Engineer: The target is a putative phosphoribosyltransferase from Dehalococcoides.

Target sequence: MKLLHQSLKDTLLDLVFPQQCLVCSKEGKLFCAQCSDSLSYITPPVCTLCGHHTGDDGVCPQCMSGKIHLDGLRSVFNFEGGIAQAIYALKYHNLRSVAPLLGTFLADYLKQNPIPADIVVPVPIHHSRLKYRGYNQSLLLARELCLHTGLKLDEHWLERSLSSAPQARAKSRTERLENVKNAFIFKYPTTTTPRVIIIDDVATTGATLNACAATLKEAGALSVWGLTIARER

Starting nanobody, numbered sequentially: EVQLLESGGGEVQPGGSLRLSCAASGFTLSDFWTHWYRQAPGKQREWVSTISTRGITIYAESVKGRFTISRDNAKNTLYLQMSSLRAEDTAVYYCAREDEDNGGELVWGQGTLVTVKP

Every structure and effect here is predicted, and none is measured.

The first trial is T50W, where the binder's CDR2 threonine rests against target Tyr88. What happens?

Analyst: The predicted effect is negative. Tryptophan touches target Phe79 and Tyr88 and hydrogen-bonds to the latter, so the contacts alone don't explain the setback.

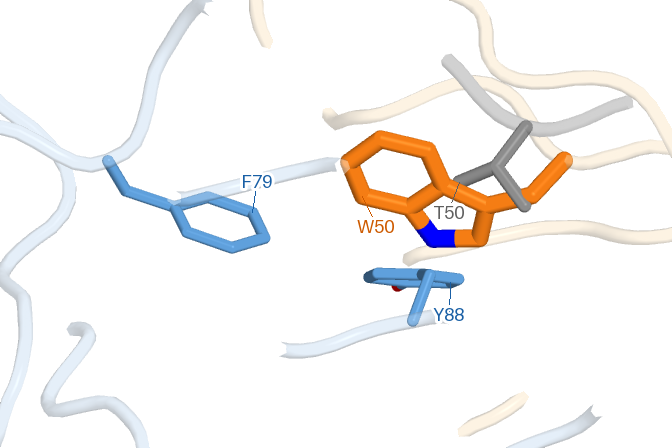
T50W beside target Phe79 and Tyr88, with the old side chain gray, the new one orange and target residues blue. Only one of the repeated predictions is pictured each time, with dashes for its possible hydrogen bonds; the text goes by what most predictions agree on, which may be fewer bonds.

Engineer: What about G103P in CDR3? The glycine grazes target His126, Arg129 and Arg160.

Analyst: It is predicted to be very harmful, leaving no reliable model of the complex. The loop may need a backbone shape that glycine allows and proline forbids.

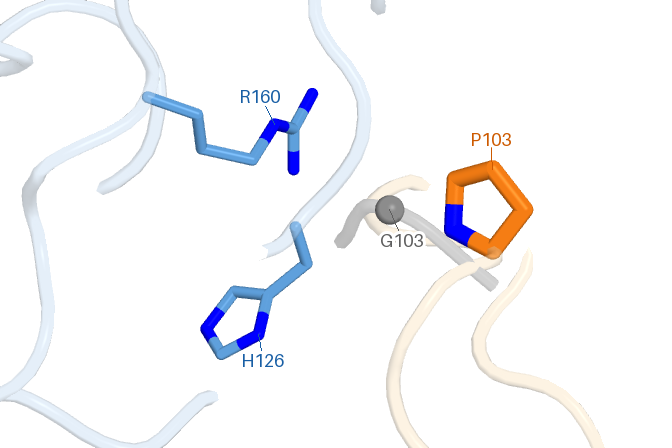
G103P with target His126 and Arg160.

Engineer: And I56R, at a CDR2 isoleucine lying against target Glu80?

Analyst: It is predicted to be harmless, and the starting design remains the running best. Arginine keeps that contact and hydrogen-bonds to the backbone of target Phe79, for no evident benefit.

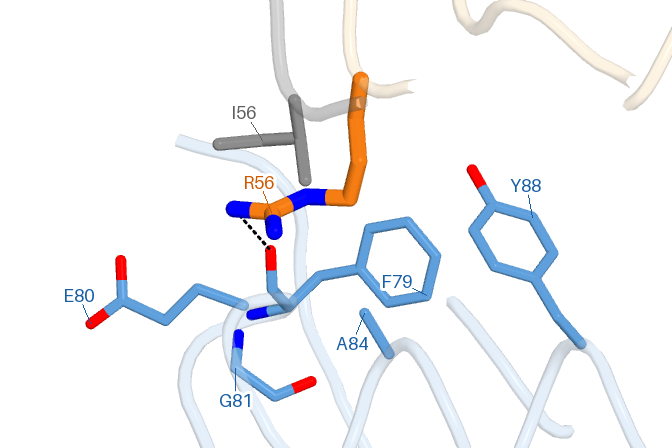
I56R near target Phe79, Glu80 and Ala84.

Engineer: How does T50H+E98W fare? Binder Thr50 touches target Tyr88, and Glu98 in CDR3 hydrogen-bonds to target Tyr92.

Analyst: The pair is expected to hurt badly, and the binder can't be placed with confidence. Larger rings may crowd the target's tyrosines, though either replacement could be responsible.

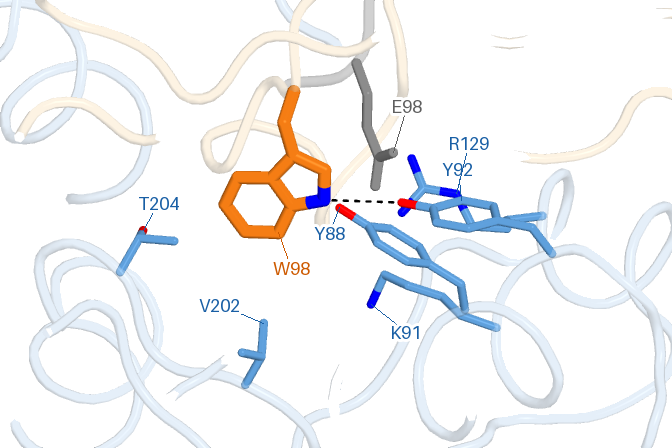
E98W among target Tyr88, Lys91, Tyr92 and Arg129.

Engineer: Take W33K+E100Y. Trp33 in CDR1 contacts target Phe79, Tyr88, Val202 and Thr204 and hydrogen-bonds to Glu232. Glu100 in CDR3 sits near another acid, target Asp201.

Analyst: This is predicted to diminish binding sharply, and no dependable arrangement emerges. Burying a charge in place of an aromatic ring could outweigh any relief from repulsion, but the effects aren't separated.

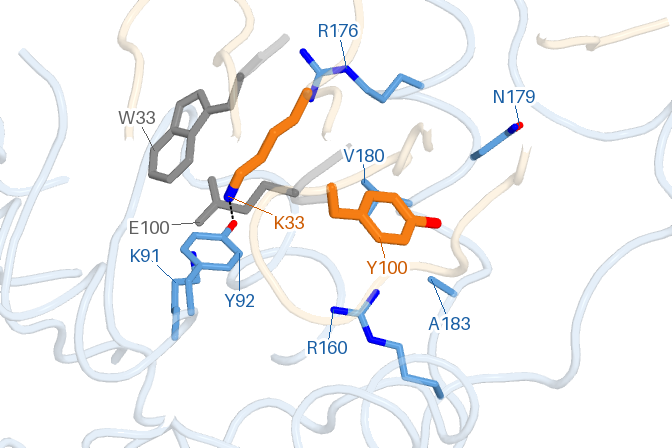
W33K+E100Y, with target residues including Lys91, Tyr92, Arg176 and Val180.

Engineer: What of R97W+L106W in CDR3? The arginine hydrogen-bonds to the backbone of target Ala170, and the leucine leans on target Arg129.

Analyst: The predicted effect is strongly negative, with the binder's position too uncertain to read contacts. Perhaps the loop can't accommodate one or both tryptophans.

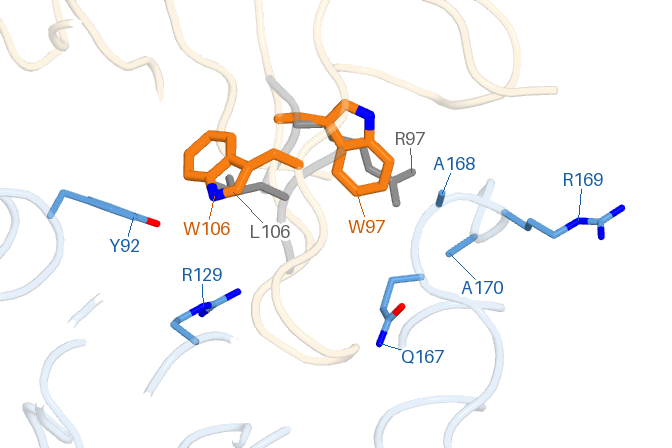
R97W+L106W with target Tyr92, Arg129, Arg169 and Ala170.

Engineer: Next is R54K+N102D. Arg54 in CDR2 touches target Glu232, bonds to it through its own backbone, and hydrogen-bonds to the backbone of target Arg233. Asn102 in CDR3 only brushes target His126 and Arg160.

Analyst: The pair is predicted to boost binding and becomes the running best. Lys54 keeps the Glu232 contacts but not the Arg233 bond. Asp102 forms a salt bridge with target Lys91 and hydrogen bonds with Gln137 and Arg160. That pairing may outweigh repulsion from target Asp200 and Asp201, though neither replacement is isolated. Elsewhere, binder Tyr37 takes over from Glu98 in bonding to target Tyr92.

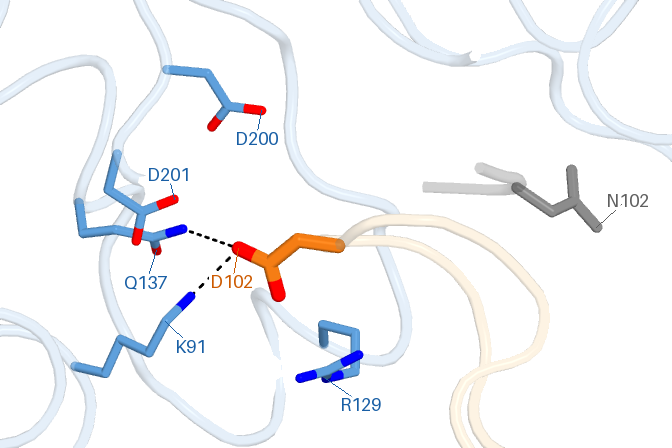
N102D near target Lys91, Gln137, Asp200 and Asp201, with the old binder laid onto the new pose.

Engineer: On that design, what does I56V+L106R do? Binder Ile56 now touches target Phe79 and Glu80, while binder Leu106 still meets target Arg129.

Analyst: It is expected to help, and both replacements carry forward. Valine keeps the same partners with less bulk. Arg106 hydrogen-bonds to target Tyr92 and lies along Arg129, despite the positive charge there and on Arg133. Binder Asp101 also gains a salt bridge to target Lys91. The new polar contacts may offset the repulsion, but credit belongs to the pair.

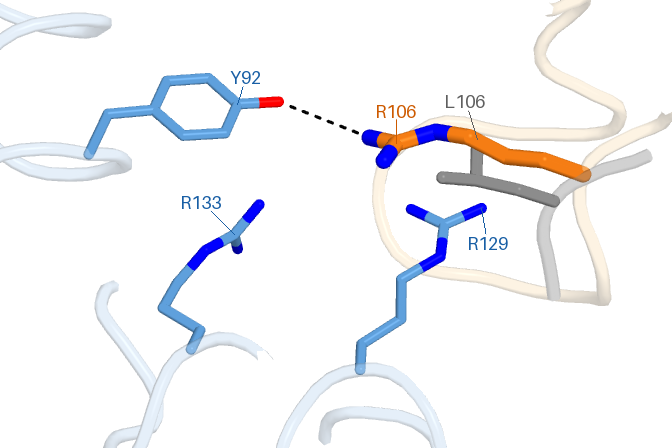
L106R with target Tyr92, Arg129 and Arg133.

Engineer: How about G26Y? This CDR1 glycine hardly reaches target Lys171.

Analyst: The predicted effect is neutral, so glycine stays. Tyrosine makes just as little contact, suggesting that the ring finds nothing to settle against.

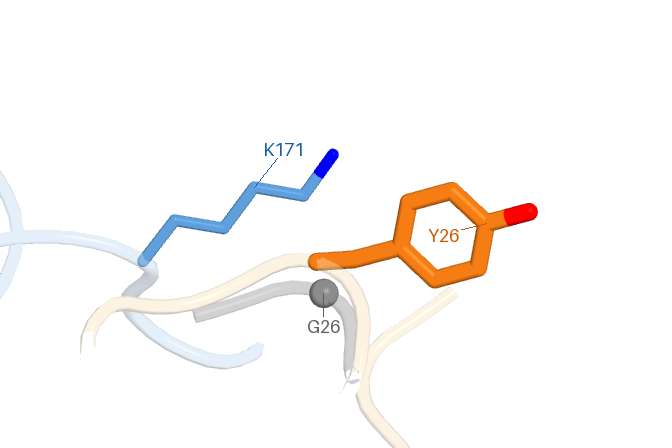
G26Y beside target Lys171.

Engineer: And W33F? The binder's tryptophan still contacts target Phe79, Tyr88, Val202 and Thr204, with its hydrogen bond to Glu232.

Analyst: It is predicted to be helpful and joins the running best. Phenylalanine touches Phe79, Thr204 and Glu232, giving up the other partners and the hydrogen bond. The smaller ring may let the wider interface settle: binder Tyr37 now meets target Tyr132, and binder Asp101 switches its salt bridge from target Lys91 to Arg160.

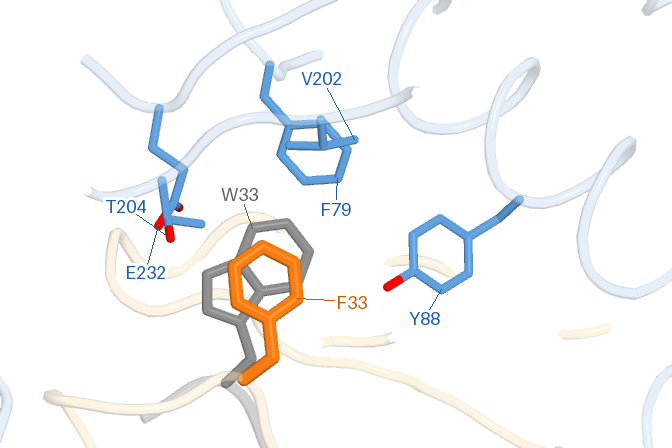
W33F among target Phe79, Tyr88, Val202, Thr204 and Glu232.

Engineer: Consider V56Y+D102N. Binder Val56 touches target Phe79 and Glu80. Binder Asp102 now has salt bridges to target Lys91 and Arg133, plus hydrogen bonds to Gln137 and Arg129.

Analyst: Together they are predicted to diminish binding. Tyrosine reaches target Glu80, Gly81 and Ala84 but leaves Phe79. Asparagine contacts target Val123 and Arg160 and loses the salt bridges. The missing charge is a plausible cause, although the tyrosine may contribute.

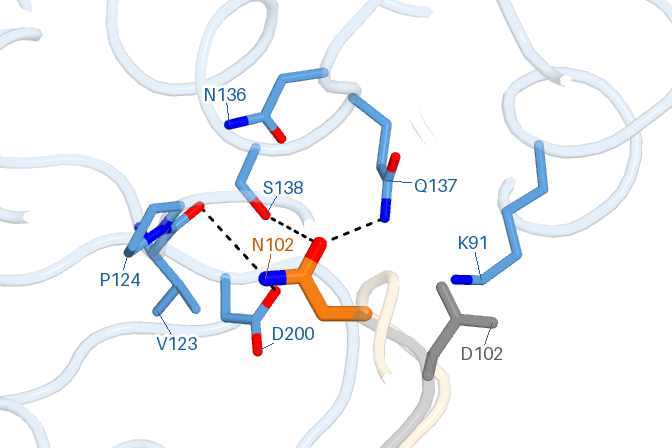
D102N with target Lys91, Val123, Gln137 and Asp200.

Engineer: What about G26K+T50D? The binder's glycine skims target Lys171, and its threonine rests on target Tyr88.

Analyst: That is expected to hurt. Lysine scarcely engages Lys171, while aspartate keeps Tyr88 and adds a hydrogen bond to it. Binder Tyr37, however, loses target Tyr92 and Tyr132. Burying an acid near aromatic rings may cost more than the bond repays, though the lysine can't be cleared.

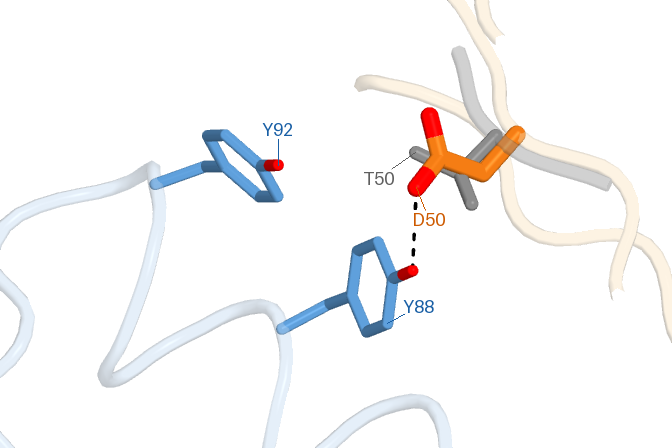
T50D beside target Tyr88 and Tyr92.

Engineer: What happens with D101T? This CDR3 aspartate has a salt bridge to target Arg160 and a hydrogen bond to Thr208.

Analyst: It is predicted to be harmless but isn't kept. Threonine only grazes target Asp200 and Thr208. New bonds from binder Glu98 and Gly104 to target Arg129 may compensate.

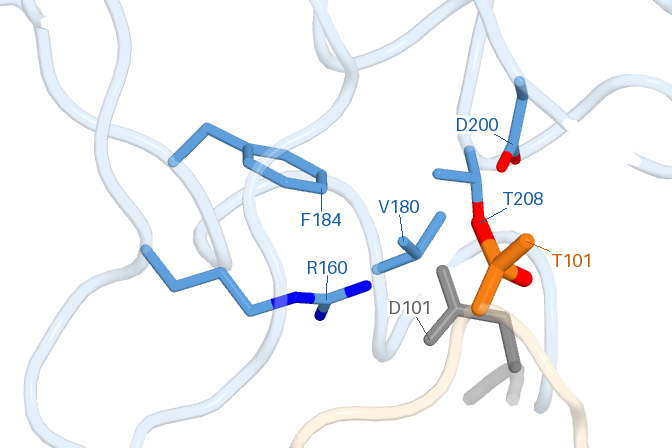
D101T near target Arg160, Asp200 and Thr208.

Engineer: And F33Y+D101W? Binder Phe33 meets target Phe79, Thr204 and Glu232, and binder Asp101 holds target Arg160 and Thr208.

Analyst: The predicted effect is negative. Tyrosine keeps those partners and hydrogen-bonds to Glu232, but binder Ser52 and Lys54 lose their bonds to it. Tryptophan finds no stable contact. Either competition for Glu232 or extra bulk in CDR3 could be the cause.

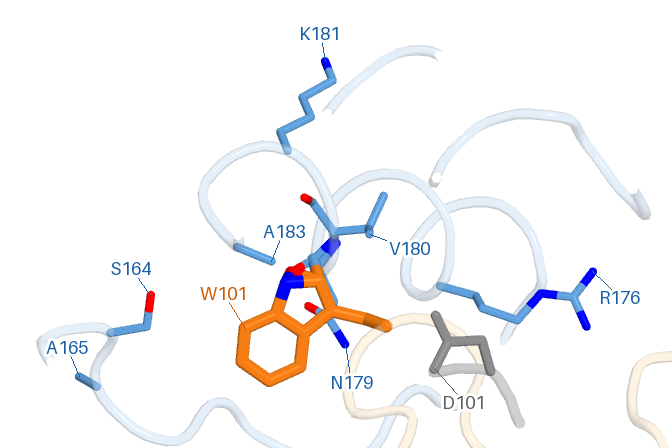
D101W near target Arg176, Asn179 and Val180, with the old binder laid onto the new pose.

Engineer: How does G26E do, at the binder glycine just within reach of target Lys171?

Analyst: Binding is predicted to stay about the same, and the running best stands. Glutamate forms a salt bridge with Lys171, while binder Glu105 loses its hydrogen bond to target His126. A charge pair at the rim probably earns little because water competes for it.

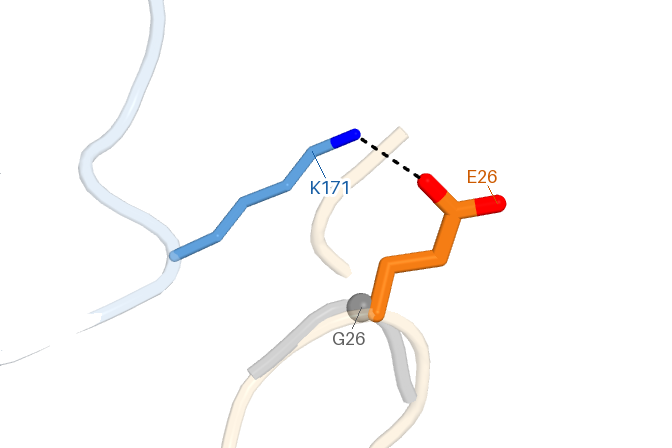
G26E beside target Lys171.

Engineer: Which design is best overall?

Analyst: The one carrying W33F+R54K+I56V+N102D+L106R. It is predicted to bind far better than the start, with a confidently modelled interface.

Its sequence is: EVQLLESGGGEVQPGGSLRLSCAASGFTLSDFFTHWYRQAPGKQREWVSTISTKGVTIYAESVKGRFTISRDNAKNTLYLQMSSLRAEDTAVYYCAREDEDDGGERVWGQGTLVTVKP

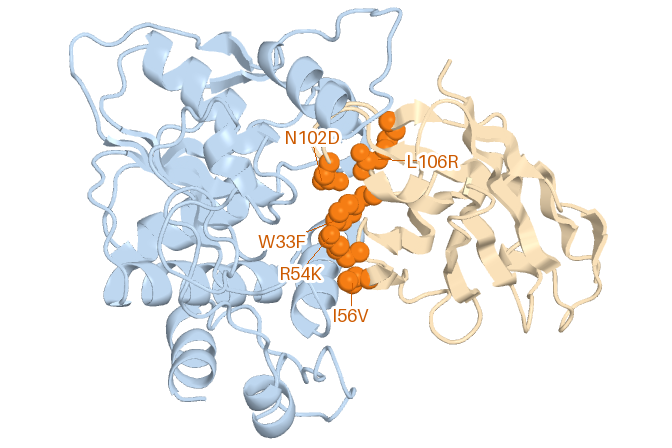
The whole final complex, with the target pale blue, the binder pale orange and side chains that differ from the start as orange spheres.

Engineer: What does this target want from a binder?

Analyst: The predictions favor uncharged side chains of moderate size around target Phe79 and Tyr88: phenylalanine at binder position 33, threonine at 50 and valine at 56, alongside the unchanged Trp47 and Ile58. Binder residues 52 to 54 supply hydrogen bonds to target Glu232, and framework Tyr37 meets target Tyr92 and Tyr132.

In CDR3, they favor aspartate at 102, facing target Lys91 and Arg133, followed by a flexible glycine. Arginine at 106 is accommodated despite its basic neighbors. The gains at binder positions 54, 56, 102 and 106 come in pairs, so their individual worth is uncertain.

The predictions argue against proline at binder position 103 and tryptophan at 50. Paired trials also cast doubt on lysine at 33, histidine or aspartate at 50, removing the charge at 102, and adding tryptophans to CDR3. An extra contact at the rim, as at 26, is expected to bring little.